Shaping an antibody Fv against a PqqD family protein

The target is an HPr-rel-A system PqqD family protein from Candidatus Accumulibacter: MSDSGEGAEILISTPAAGSLRWQQWDEVYLVYQASSAETHVFNDTTALILRCLEHGPQSLTAVRSWTETALGVEQGQLATDHFAFAVGRLEELGLVDSLEQALATQ

The starting antibody Fv is: VH: QVQLQESGPGLVKPSQTLSLTCSFSGFSFDRLFDRLGWIRQPSGKGLEWLAHITYRGRKAYNPSLKSRLTISKDTSKNQVSLKITSVTAADTAVYFCAHVDVATLSQDYWGQGTLVTVSS VL: DIQMTQSTSSLSASVGDRVTITCRASQSIYKWLNWYQQKPGKAVKLLIYYASSLQSGVPSRFSGSGSGTDYTLTISSLQQEDFATYFCQQIFSRTMTFGQGTKLEIK

Predicted starting complex, target first:
């Protein structure tokens, strides 16, 4: 049992898990969000962040690292400001929430 | 339906280059999430991941073998190839081609494998 | 490079037993781990993906769990056809390494 009890890592999640429909178009991704009836256009990085979260909540560290894996680049090569911008855009669109907020609503 | 089939030389002499080809069908290998790669298994031993290549051509290699490995793709022929230089008896193994979709994960397909023996 | 360790290389069990196979990563892999089954002379088969998700067509007696560095595959009631070697694989990093394998022998 290694329940450290620390919520030191900030977790993010997507409320749209299981309800997104994806279509790759050349260098971009069309993502239909049924709940809002909106279609979004995302680049590789933003699409991968959201795909990661479809498996469940993850820390920012884990999401960044897995996105690097999925992009096929070495760990640390995804610029921090690019990653932060993509997460922030997803938050503005309502596609990403912090886990602390999600826990409060249960 | 996804199909992967390995082909190789069967027998290779020490110090030569081993060349393997994976022919695939049932998908186009043009999605961000697709990986094609190679795994080997010496007789009676475990699975050793060797390399994979992405749809955009980015490559990853097993660090202990990196200097000897080259992975490549030819999407017009629906093929992914692996070369291993300077082979020794330690390279004798069954070689598998495998596909994984890193986004869904449940789309994980393996070929049946092809035996390569390094012998003089 | 993330190293995967299956500390038990071989174990024996009887039909009906509950069997647990463990896998440890050298660093956190955040559930990006698959379990595979390999029977002699047969193709490698995915059993569990993302640590705990059961692949289509895999019997429900198989389950996976874990987080961080420690992961387990459980067979709740061992059957004759479950004699095989079981491998974990991390897919968190680009170098998608396997554990050494655990051979399960049915007695």
């Amino acid at each position: 049992m290694s329940d450290s009890g620390e919520g030191a890592e900030i977790l993010i999640s997507t409320p749209a898990a299981g309800s997104l429909r994806w279509q790759q178009w050349d260098e971009v991704y069309l993502v239909y969000q049924a709940s809002s009836a909106e279609t979004h256009v995302f680049n590789d990085t933003t699409a991968l962040i959201l795909r990661c979260l479809e498996h469940g909540p993850q820390s920012l560290t884990a999401v960044r690292s897995w996105t690097e894996t999925a992009l096929g680049v070495e760990q640390g090569q995804l610029a921090t400001d690019h990653f932060a911008f993509a997460v922030g855009r997803l938050e503005e669109l309502g596609l990403v929430d912090s886990l602390e907020q999600a826990l409060a609503t249960q | 339906q996804v199909q992967l089939q390995e082909s190789g030389p069967g027998l290779v002499k020490p110090s030569q280059t081993l060349s393997l080809t994976c022919s695939f069908s049932g998908f186009s290998f043009d999605r961000l999430f697709d990986r094609l790669g190679w795994i080997r298994q010496p007789s009676g031993k475990g699975l050793e991941w060797l390399a994979h290549i992405t749809y955009r051509g980015r490559k990853a290699y097993n660090p202990s073998l990196k200097s000897r490995l080259t992975i490549s793709k030819d999407t017009s022929k629906n093929q992914v190839s692996l070369k291993i230089t300077s082979v020794t008896a330690a390279d004798t193994a069954v070689y598998f081609c495998a596909h994984v979709d890193v986004a869904t994960l449940s789309q994980d397909y393996w070929g049946q494998g092809t035996l390569v023996t390094v012998s003089s | 490079d993330i190293q995967m360790t299956q500390s038990t290389s071989s174990l024996s069990a009887s039909v009906g037993d509950r069997v647990t196979i463990t896998c440890r990563a050298s660093q956190s892999i955040y559930k990006w781990l698959n379990w595979y089954q390999q029977k002699p002379g047969k193709a490698v088969k995915l059993l569990i993906y993302y640590a705990s998700s059961l692949q289509s067509g895999v019997p429900s007696r198989f389950s996976g769990s874990g987080s961080g560095t420690d992961y387990t595959l459980t067979i709740s009631s061992l059957q004759q056809e479950d004699f095989a070697t079981y491998f974990c694989q991390q897919i968190f990093s680009r170098t998608m390494t396997f554990g050494q394998g655990t051979k399960l022998e049915i007695k």

The site centres on helical residues from Asp44 to His55 and Ala62 to Leu71. Around them lie strand residues Gln24 and Tyr29, and loops carrying Glu27, Gln58 and Gly72 to Glu74. Target residues have no prefix, H: and L: mark the antibody's heavy and light chains, and numbering is sequential along each chain. The structures and binding effects described here are plausible, but all are computed rather than measured.

What happens with the edits H:Ala103 to Gly, L:Tyr30 to Ala and L:Trp32 to Ile? The alanine touches Arg51 and His55, the tyrosine Gln58 and Ala62, and the tryptophan Cys52, His55 and Trp66. By the model, this variant is far less likely to bind. It cannot be placed reliably on the target, so no new contacts explain the result. Losing the aromatic ring beside Trp66 is one possible cause.

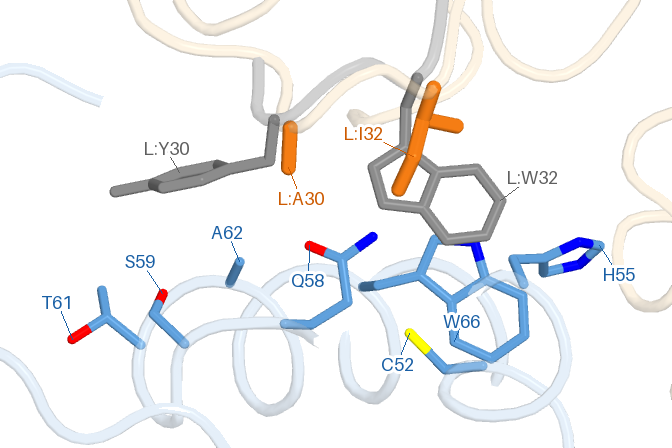
L:Trp32 to Ile and L:Tyr30 to Ala, with old side chains gray, new ones orange, and target residues including Gln58 and Trp66 blue. Each close-up shows one of several predicted models, with close polar atoms joined by dashes; some don't hold up in repeat predictions, and the text doesn't count them.

How about H:Leu32 to Val, L:Tyr30 to Ser and L:Tyr50 to Leu? The leucine rests against Tyr29, Asp44 and Leu48, and L:Tyr30 against Ala62, while L:Tyr50 covers His55 and hydrogen bonds to Gln58. These edits are predicted to destabilize the complex greatly, and again the binding geometry is uncertain. Leucine cannot supply the tyrosine's hydrogen bond, which may contribute.

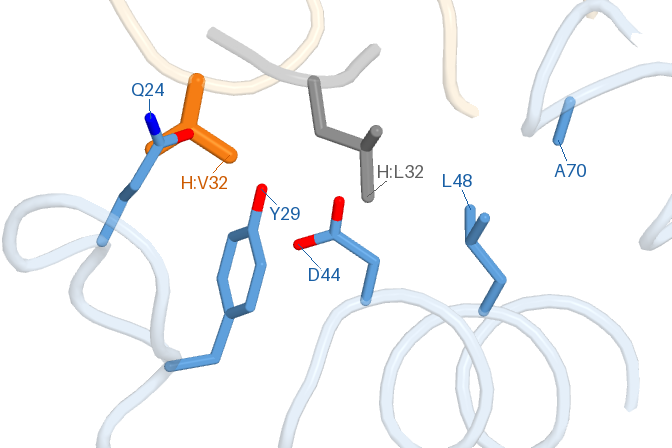
H:Leu32 to Val near Tyr29, Asp44 and Leu48, with the variant laid onto the earlier design's pose.

What follows from H:Arg58 to Asn, H:Val102 to Met and L:Trp32 to Phe? The arginine bonds to the Leu71 backbone and lies along Gly72 and Val73, while the other two share Trp66. This variant is predicted to bind more tightly and becomes the parent sequence, on which further edits are made. Asparagine keeps the backbone bond, methionine spans Trp66 and Ala70, and phenylalanine retains Cys52 and Trp66. H:Leu105 also reaches Trp66. A better hydrophobic fit around that ring seems likely, though no single edit can take the credit.

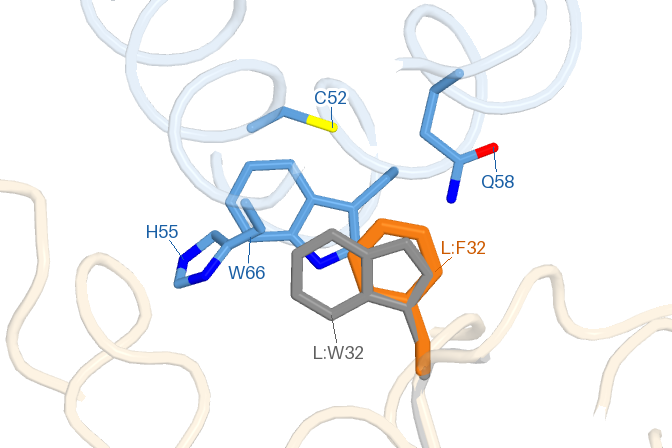
L:Trp32 to Phe beside Cys52, His55 and Trp66.

What do H:Leu32 to Phe and L:Met96 to Leu do? The leucine meets Tyr29, Asp44 and Leu48, whereas the methionine only grazes Thr69. Predicted binding is about the same, and the parent sequence stays. The new ring lies along Gln24 and Glu27 to Tyr29, but H:Arg35 loses its bonds to the Thr69 and Ala70 backbone. Gains and losses may cancel.

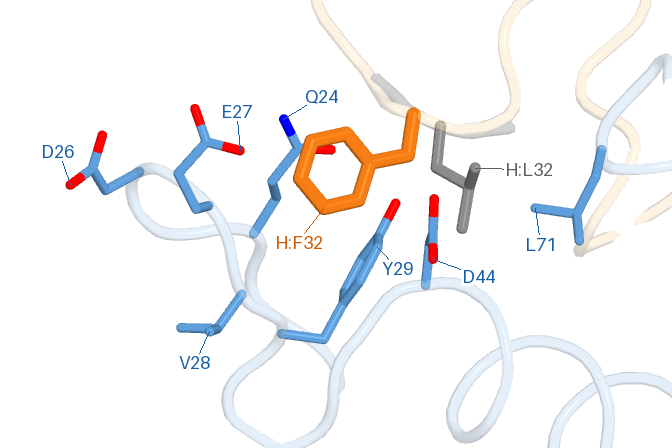
H:Leu32 to Phe among Gln24, Glu27, Val28 and Tyr29.

And H:Asp30 to Asn with H:Ala103 to Gly? Their backbones bond to Gln24 and His55 respectively, and the alanine also touches Arg51. The pair is predicted to stabilize the complex and is carried forward. Both backbone bonds survive, while the Arg51 contact goes, as does the packing of H:Arg35 against Ala70. The contacts do not explain the gain, although removing a negative charge near an acidic part of the target might help.

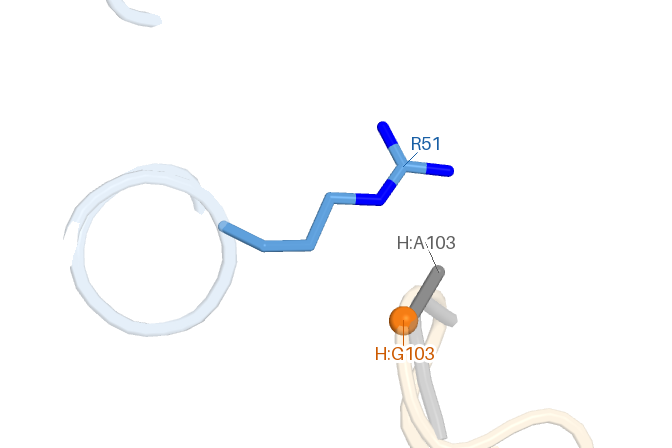
H:Ala103 to Gly next to Arg51.

How does the complex respond to H:Arg56 to Trp, H:Met102 to Leu and H:Thr104 to Val? The arginine forms a salt bridge with Asp44, the methionine covers Trp66 and Ala70, and the threonine brushes Arg51 and His55. The variant is predicted to bind much more weakly. Leucine keeps the methionine's partners and valine remains peripheral, but tryptophan merely skims Ala70 and Leu71. The lost salt bridge is the likeliest cause.

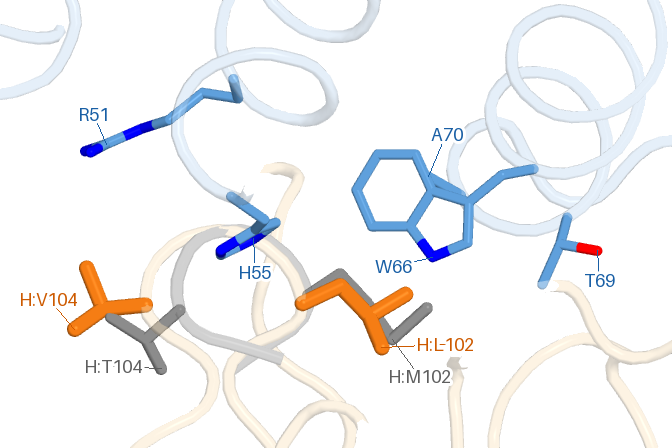
H:Met102 to Leu and H:Thr104 to Val near Arg51, Trp66 and Ala70.

What about L:Tyr50 to His with L:Ile91 to Leu? The tyrosine engages His55 and Gln58, and the isoleucine lies just within reach of Trp66 and Thr69. Binding becomes far less likely, by the model. Histidine still rests on His55 but makes no bond to Gln58, and leucine remains marginal. The reach of the tyrosine hydroxyl probably matters, though the altered branching at L:91 could also disturb its loop.

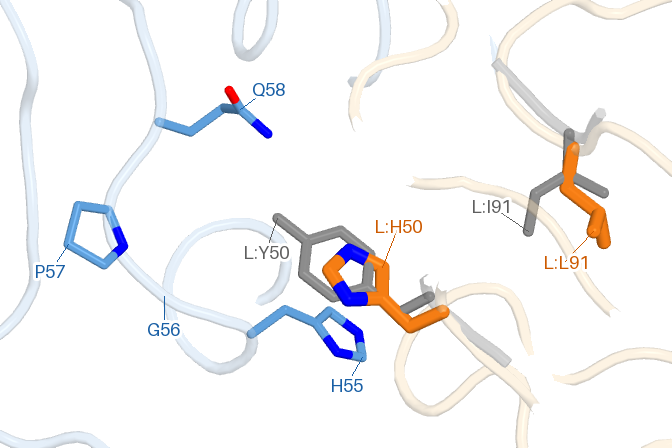
L:Tyr50 to His and L:Ile91 to Leu, with target residues His55 to Gln58.

Where do L:Ile91 to Val and L:Arg94 to Tyr lead? The isoleucine hardly meets the target, while the arginine runs along Gly72 to Glu74, bonding to the Gly72 backbone and pairing with Glu74. A large destabilization is predicted. Tyrosine lies against Val73 and Glu74 without either polar interaction, and contacts in the third heavy-chain loop shift, with H:Met102 leaving Trp66. This target loop may prefer a flexible polar partner to a ring.

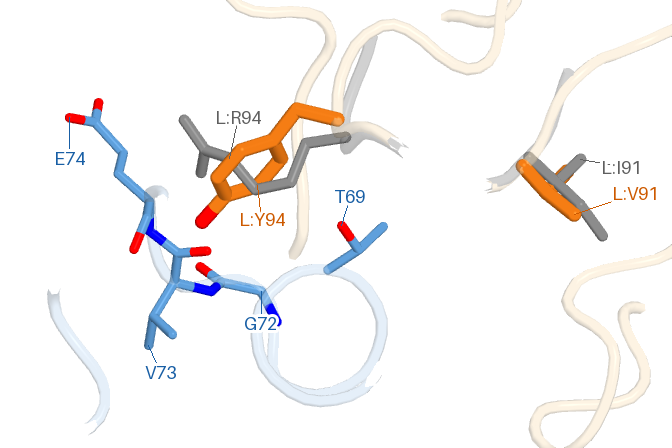
L:Arg94 to Tyr and L:Ile91 to Val near Thr69, Val73 and Glu74.

What if the edits are L:Tyr50 to Leu and L:Arg94 to Trp, replacing the partners of Gln58 and Glu74? The model makes this variant far less likely to bind. Leucine holds His55 but not Gln58. Tryptophan touches Glu74 and bonds through its backbone to Thr69, but lacks the arginine's polar links. Nonpolar contact seems a poor substitute at one or both positions.

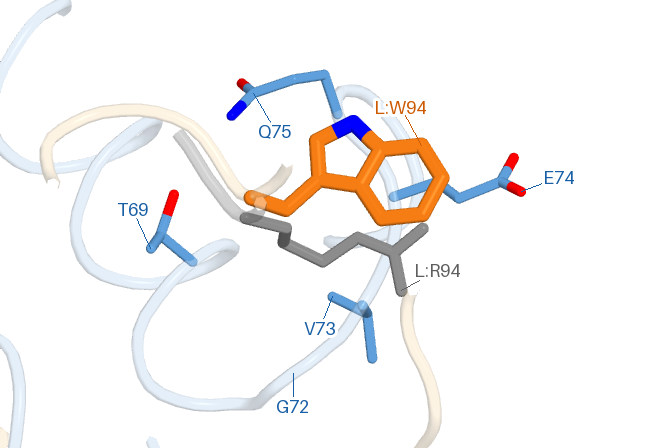
L:Arg94 to Trp beside Thr69 and the stretch from Gly72 to Gln75.

How do L:Phe92 to Glu and L:Ser93 to Arg fare? The phenylalanine sits on Ala62, Ser65 and Trp66, and the serine grazes Thr69. The variant is predicted to bind more weakly. Glutamate hydrogen bonds to Ser65 and arginine reaches Gln75, but the ring's packing is gone. Placing a charge against this largely nonpolar helix face probably costs more than the new contacts return.

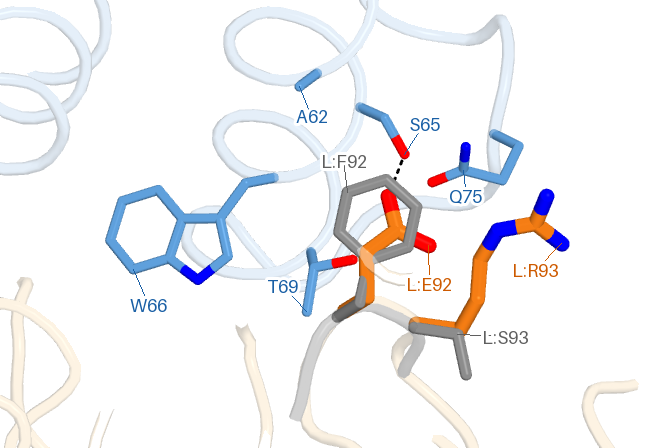
L:Phe92 to Glu and L:Ser93 to Arg with Ser65, Trp66 and Gln75.

What comes of H:Asn30 to Thr together with two reversals, H:Met102 to Val and L:Phe32 to Trp? The asparagine's backbone bonds to Gln24, the methionine touches Trp66 and Ala70, and the phenylalanine touches Trp66. The combination is predicted to destabilize the complex greatly. Threonine keeps the backbone bond, valine loses Ala70, and tryptophan adds Cys52 and His55. Methionine and phenylalanine may simply fit better together despite the larger ring's wider reach, though threonine could share the blame.

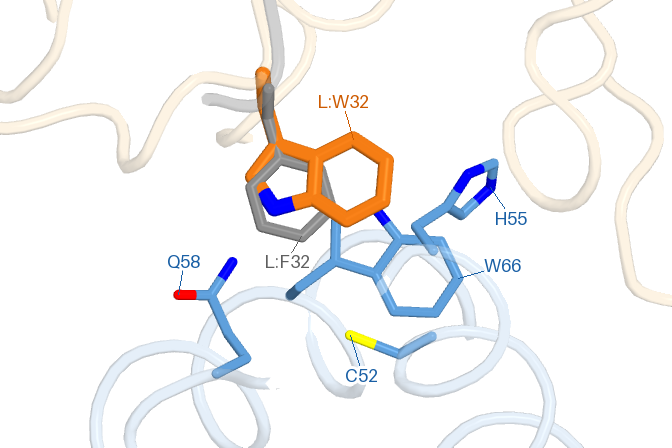
L:Phe32 to Trp against Cys52, His55 and Trp66.

What is the effect of H:Leu36 to Gly with L:Tyr30 to Ala? The leucine has no lasting contact with the target, while the tyrosine leans on Ala62 and bonds through its backbone to Gln58. Tighter binding is predicted, and this becomes the parent sequence. Alanine keeps the backbone bond and gives up Ala62, glycine stays clear of the target, and H:Leu32 leaves Asp44. Nothing in these contacts accounts for the improvement; perhaps the loops settle more easily.

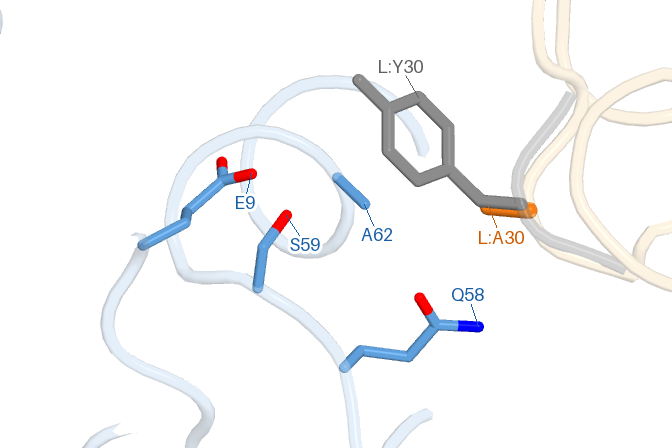
L:Tyr30 to Ala near Gln58 and Ala62.

What changes with L:Ala30 to Asn and L:Arg94 to Gln? The alanine's backbone holds Gln58, and the arginine meets Val73 and pairs with Glu74. The variant is about as likely to bind, by the model, and is not kept. Asparagine adds a side-chain bond to Gln58 and touches Ala62, while glutamine bonds to the Glu68 and Val73 backbone. The salt bridge thus appears replaceable when other polar contacts compensate.

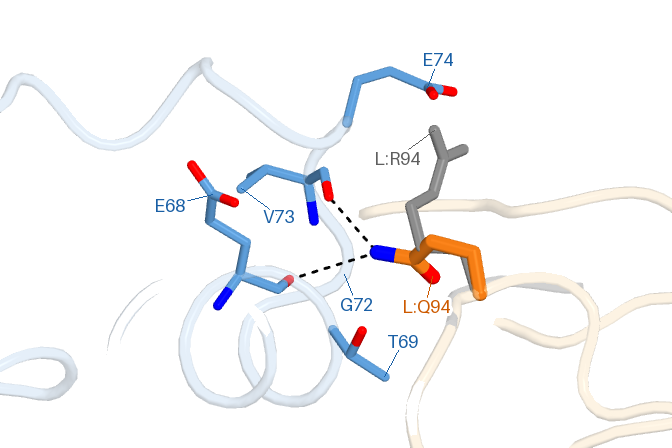
L:Arg94 to Gln with Glu68, Val73 and Glu74.

How about H:Tyr55 to Phe and L:Phe92 to Met? The tyrosine hydrogen bonds to Glu27, and the phenylalanine covers Ala62, Ser65 and Trp66. Predicted stability is essentially unchanged, so the parent sequence stands. The Glu27 bond disappears, while methionine preserves the contacts at L:92. That position seems to need hydrophobic bulk more than an aromatic ring.

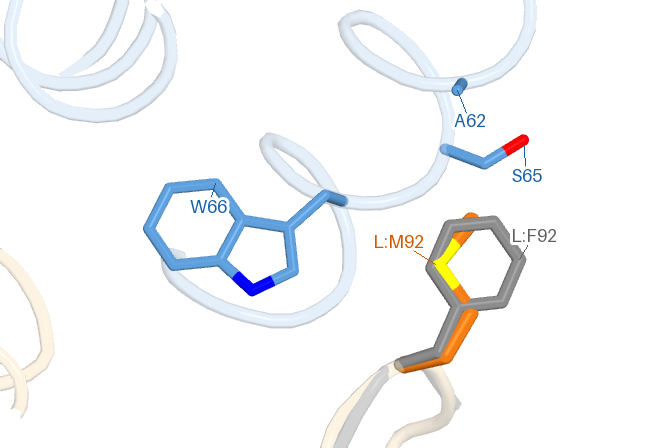
L:Phe92 to Met against Ala62, Ser65 and Trp66.

What do L:Ala30 to Ile and L:Ile91 to Tyr bring? The alanine has its backbone bond to Gln58, and the isoleucine only brushes Trp66 and Thr69. Much weaker binding is predicted. L:Ile30 reaches Ala62 but loses the Gln58 bond, and tyrosine adds no firm contact. Meanwhile L:Phe92 leaves Ala62 and Trp66, and H:Gly103 loses His55. The added bulk probably pushes neighbouring residues out of place.

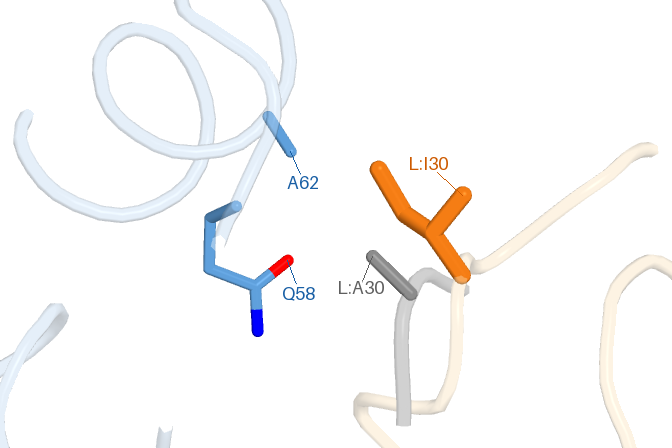
L:Ala30 to Ile beside Gln58 and Ala62.

What happens with H:Phe33 to Met and H:Leu105 to Ser? The phenylalanine nestles among Tyr29, Asp44, Ala47 and Leu48, and the leucine rests on His55. These edits are predicted to destabilize the complex. Methionine keeps most of the ring's partners and adds Arg51, but serine makes no persistent contact, and H:Gly103 loses its bond to His55. Uncovering His55 is the more likely cause, though neither edit is tested alone.

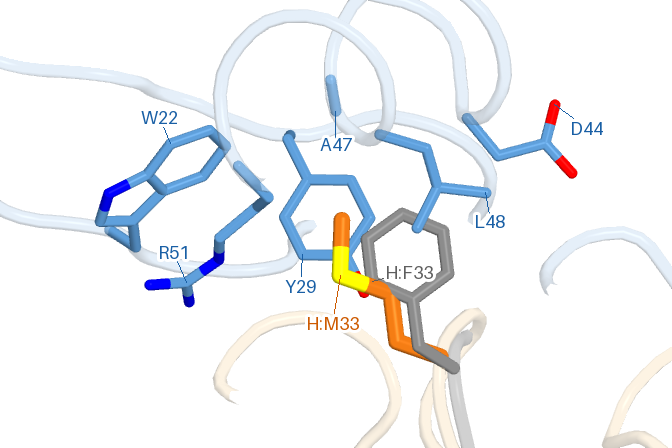
H:Phe33 to Met among Tyr29, Ala47, Leu48 and Arg51.

How do H:Leu32 to Gly, H:Arg35 to Gln and L:Phe92 to Leu play out? The leucine lies along Gln24 and Glu27 to Tyr29, the arginine bonds to the Thr69 and Ala70 backbone, and the phenylalanine covers Ala62, Ser65 and Trp66. The variant is predicted to bind about as tightly, and the parent sequence remains. Glycine retains only its backbone bond to Gln24, glutamine reproduces the arginine's bonds, and leucine keeps Ser65 and Trp66. New light-chain contacts with Gln58 and Thr69 may offset the lost packing and the bonds lost by H:Asn30 and H:Tyr55.

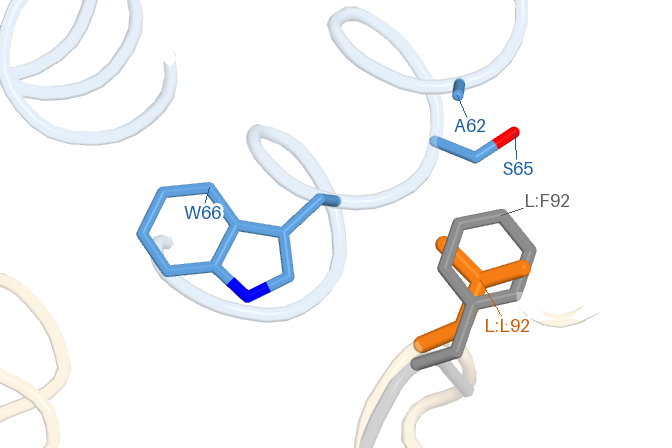
L:Phe92 to Leu near Ala62, Ser65 and Trp66.

The best design overall carries H:Asp30 to Asn, H:Leu36 to Gly, H:Arg58 to Asn, H:Val102 to Met, H:Ala103 to Gly, L:Tyr30 to Ala and L:Trp32 to Phe. It is predicted to bind far more tightly than the start, with a confidently modelled interface. Its sequence is: VH: QVQLQESGPGLVKPSQTLSLTCSFSGFSFNRLFDRGGWIRQPSGKGLEWLAHITYRGNKAYNPSLKSRLTISKDTSKNQVSLKITSVTAADTAVYFCAHVDMGTLSQDYWGQGTLVTVSS VL: DIQMTQSTSSLSASVGDRVTITCRASQSIAKFLNWYQQKPGKAVKLLIYYASSLQSGVPSRFSGSGSGTDYTLTISSLQQEDFATYFCQQIFSRTMTFGQGTKLEIK

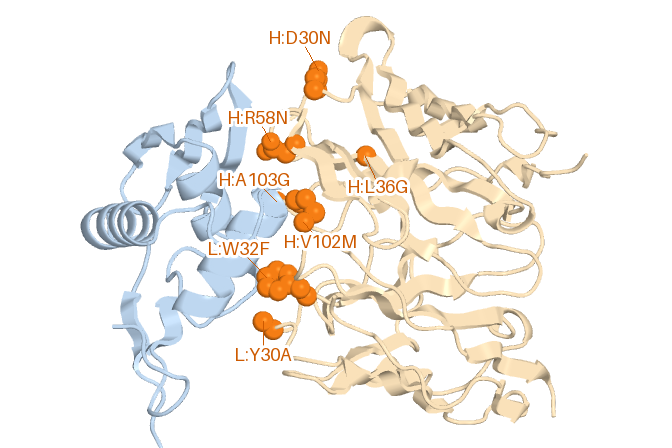
The final complex, with the target pale blue, the binder pale orange, and side chains that differ from the start as orange spheres.

What, then, does this target want? The predictions favor hydrophobic cover around Trp66, from H:Met102, L:Phe32 and a nonpolar residue at L:92, where phenylalanine, methionine and leucine all appear to serve. H:Phe33 covers the patch around Leu48, while H:Leu105 and L:Tyr50 cover His55. At the polar edges, they favor the L:Tyr50 hydroxyl for Gln58, H:Arg56 for Glu27 and Asp44, and hydrogen bond donors at H:35, H:58 and L:94 for the stretch from Thr69 to Glu74. Small residues suffice at H:103 and L:30, where the backbone makes the bond.

Because the edits come in groups, these preferences remain inferences. With that caution, the predictions argue against aromatic rings at H:56 or L:94, a negative charge at L:92, a small polar residue at H:105, replacing L:Tyr50, and adding bulk at L:30 and L:91 together.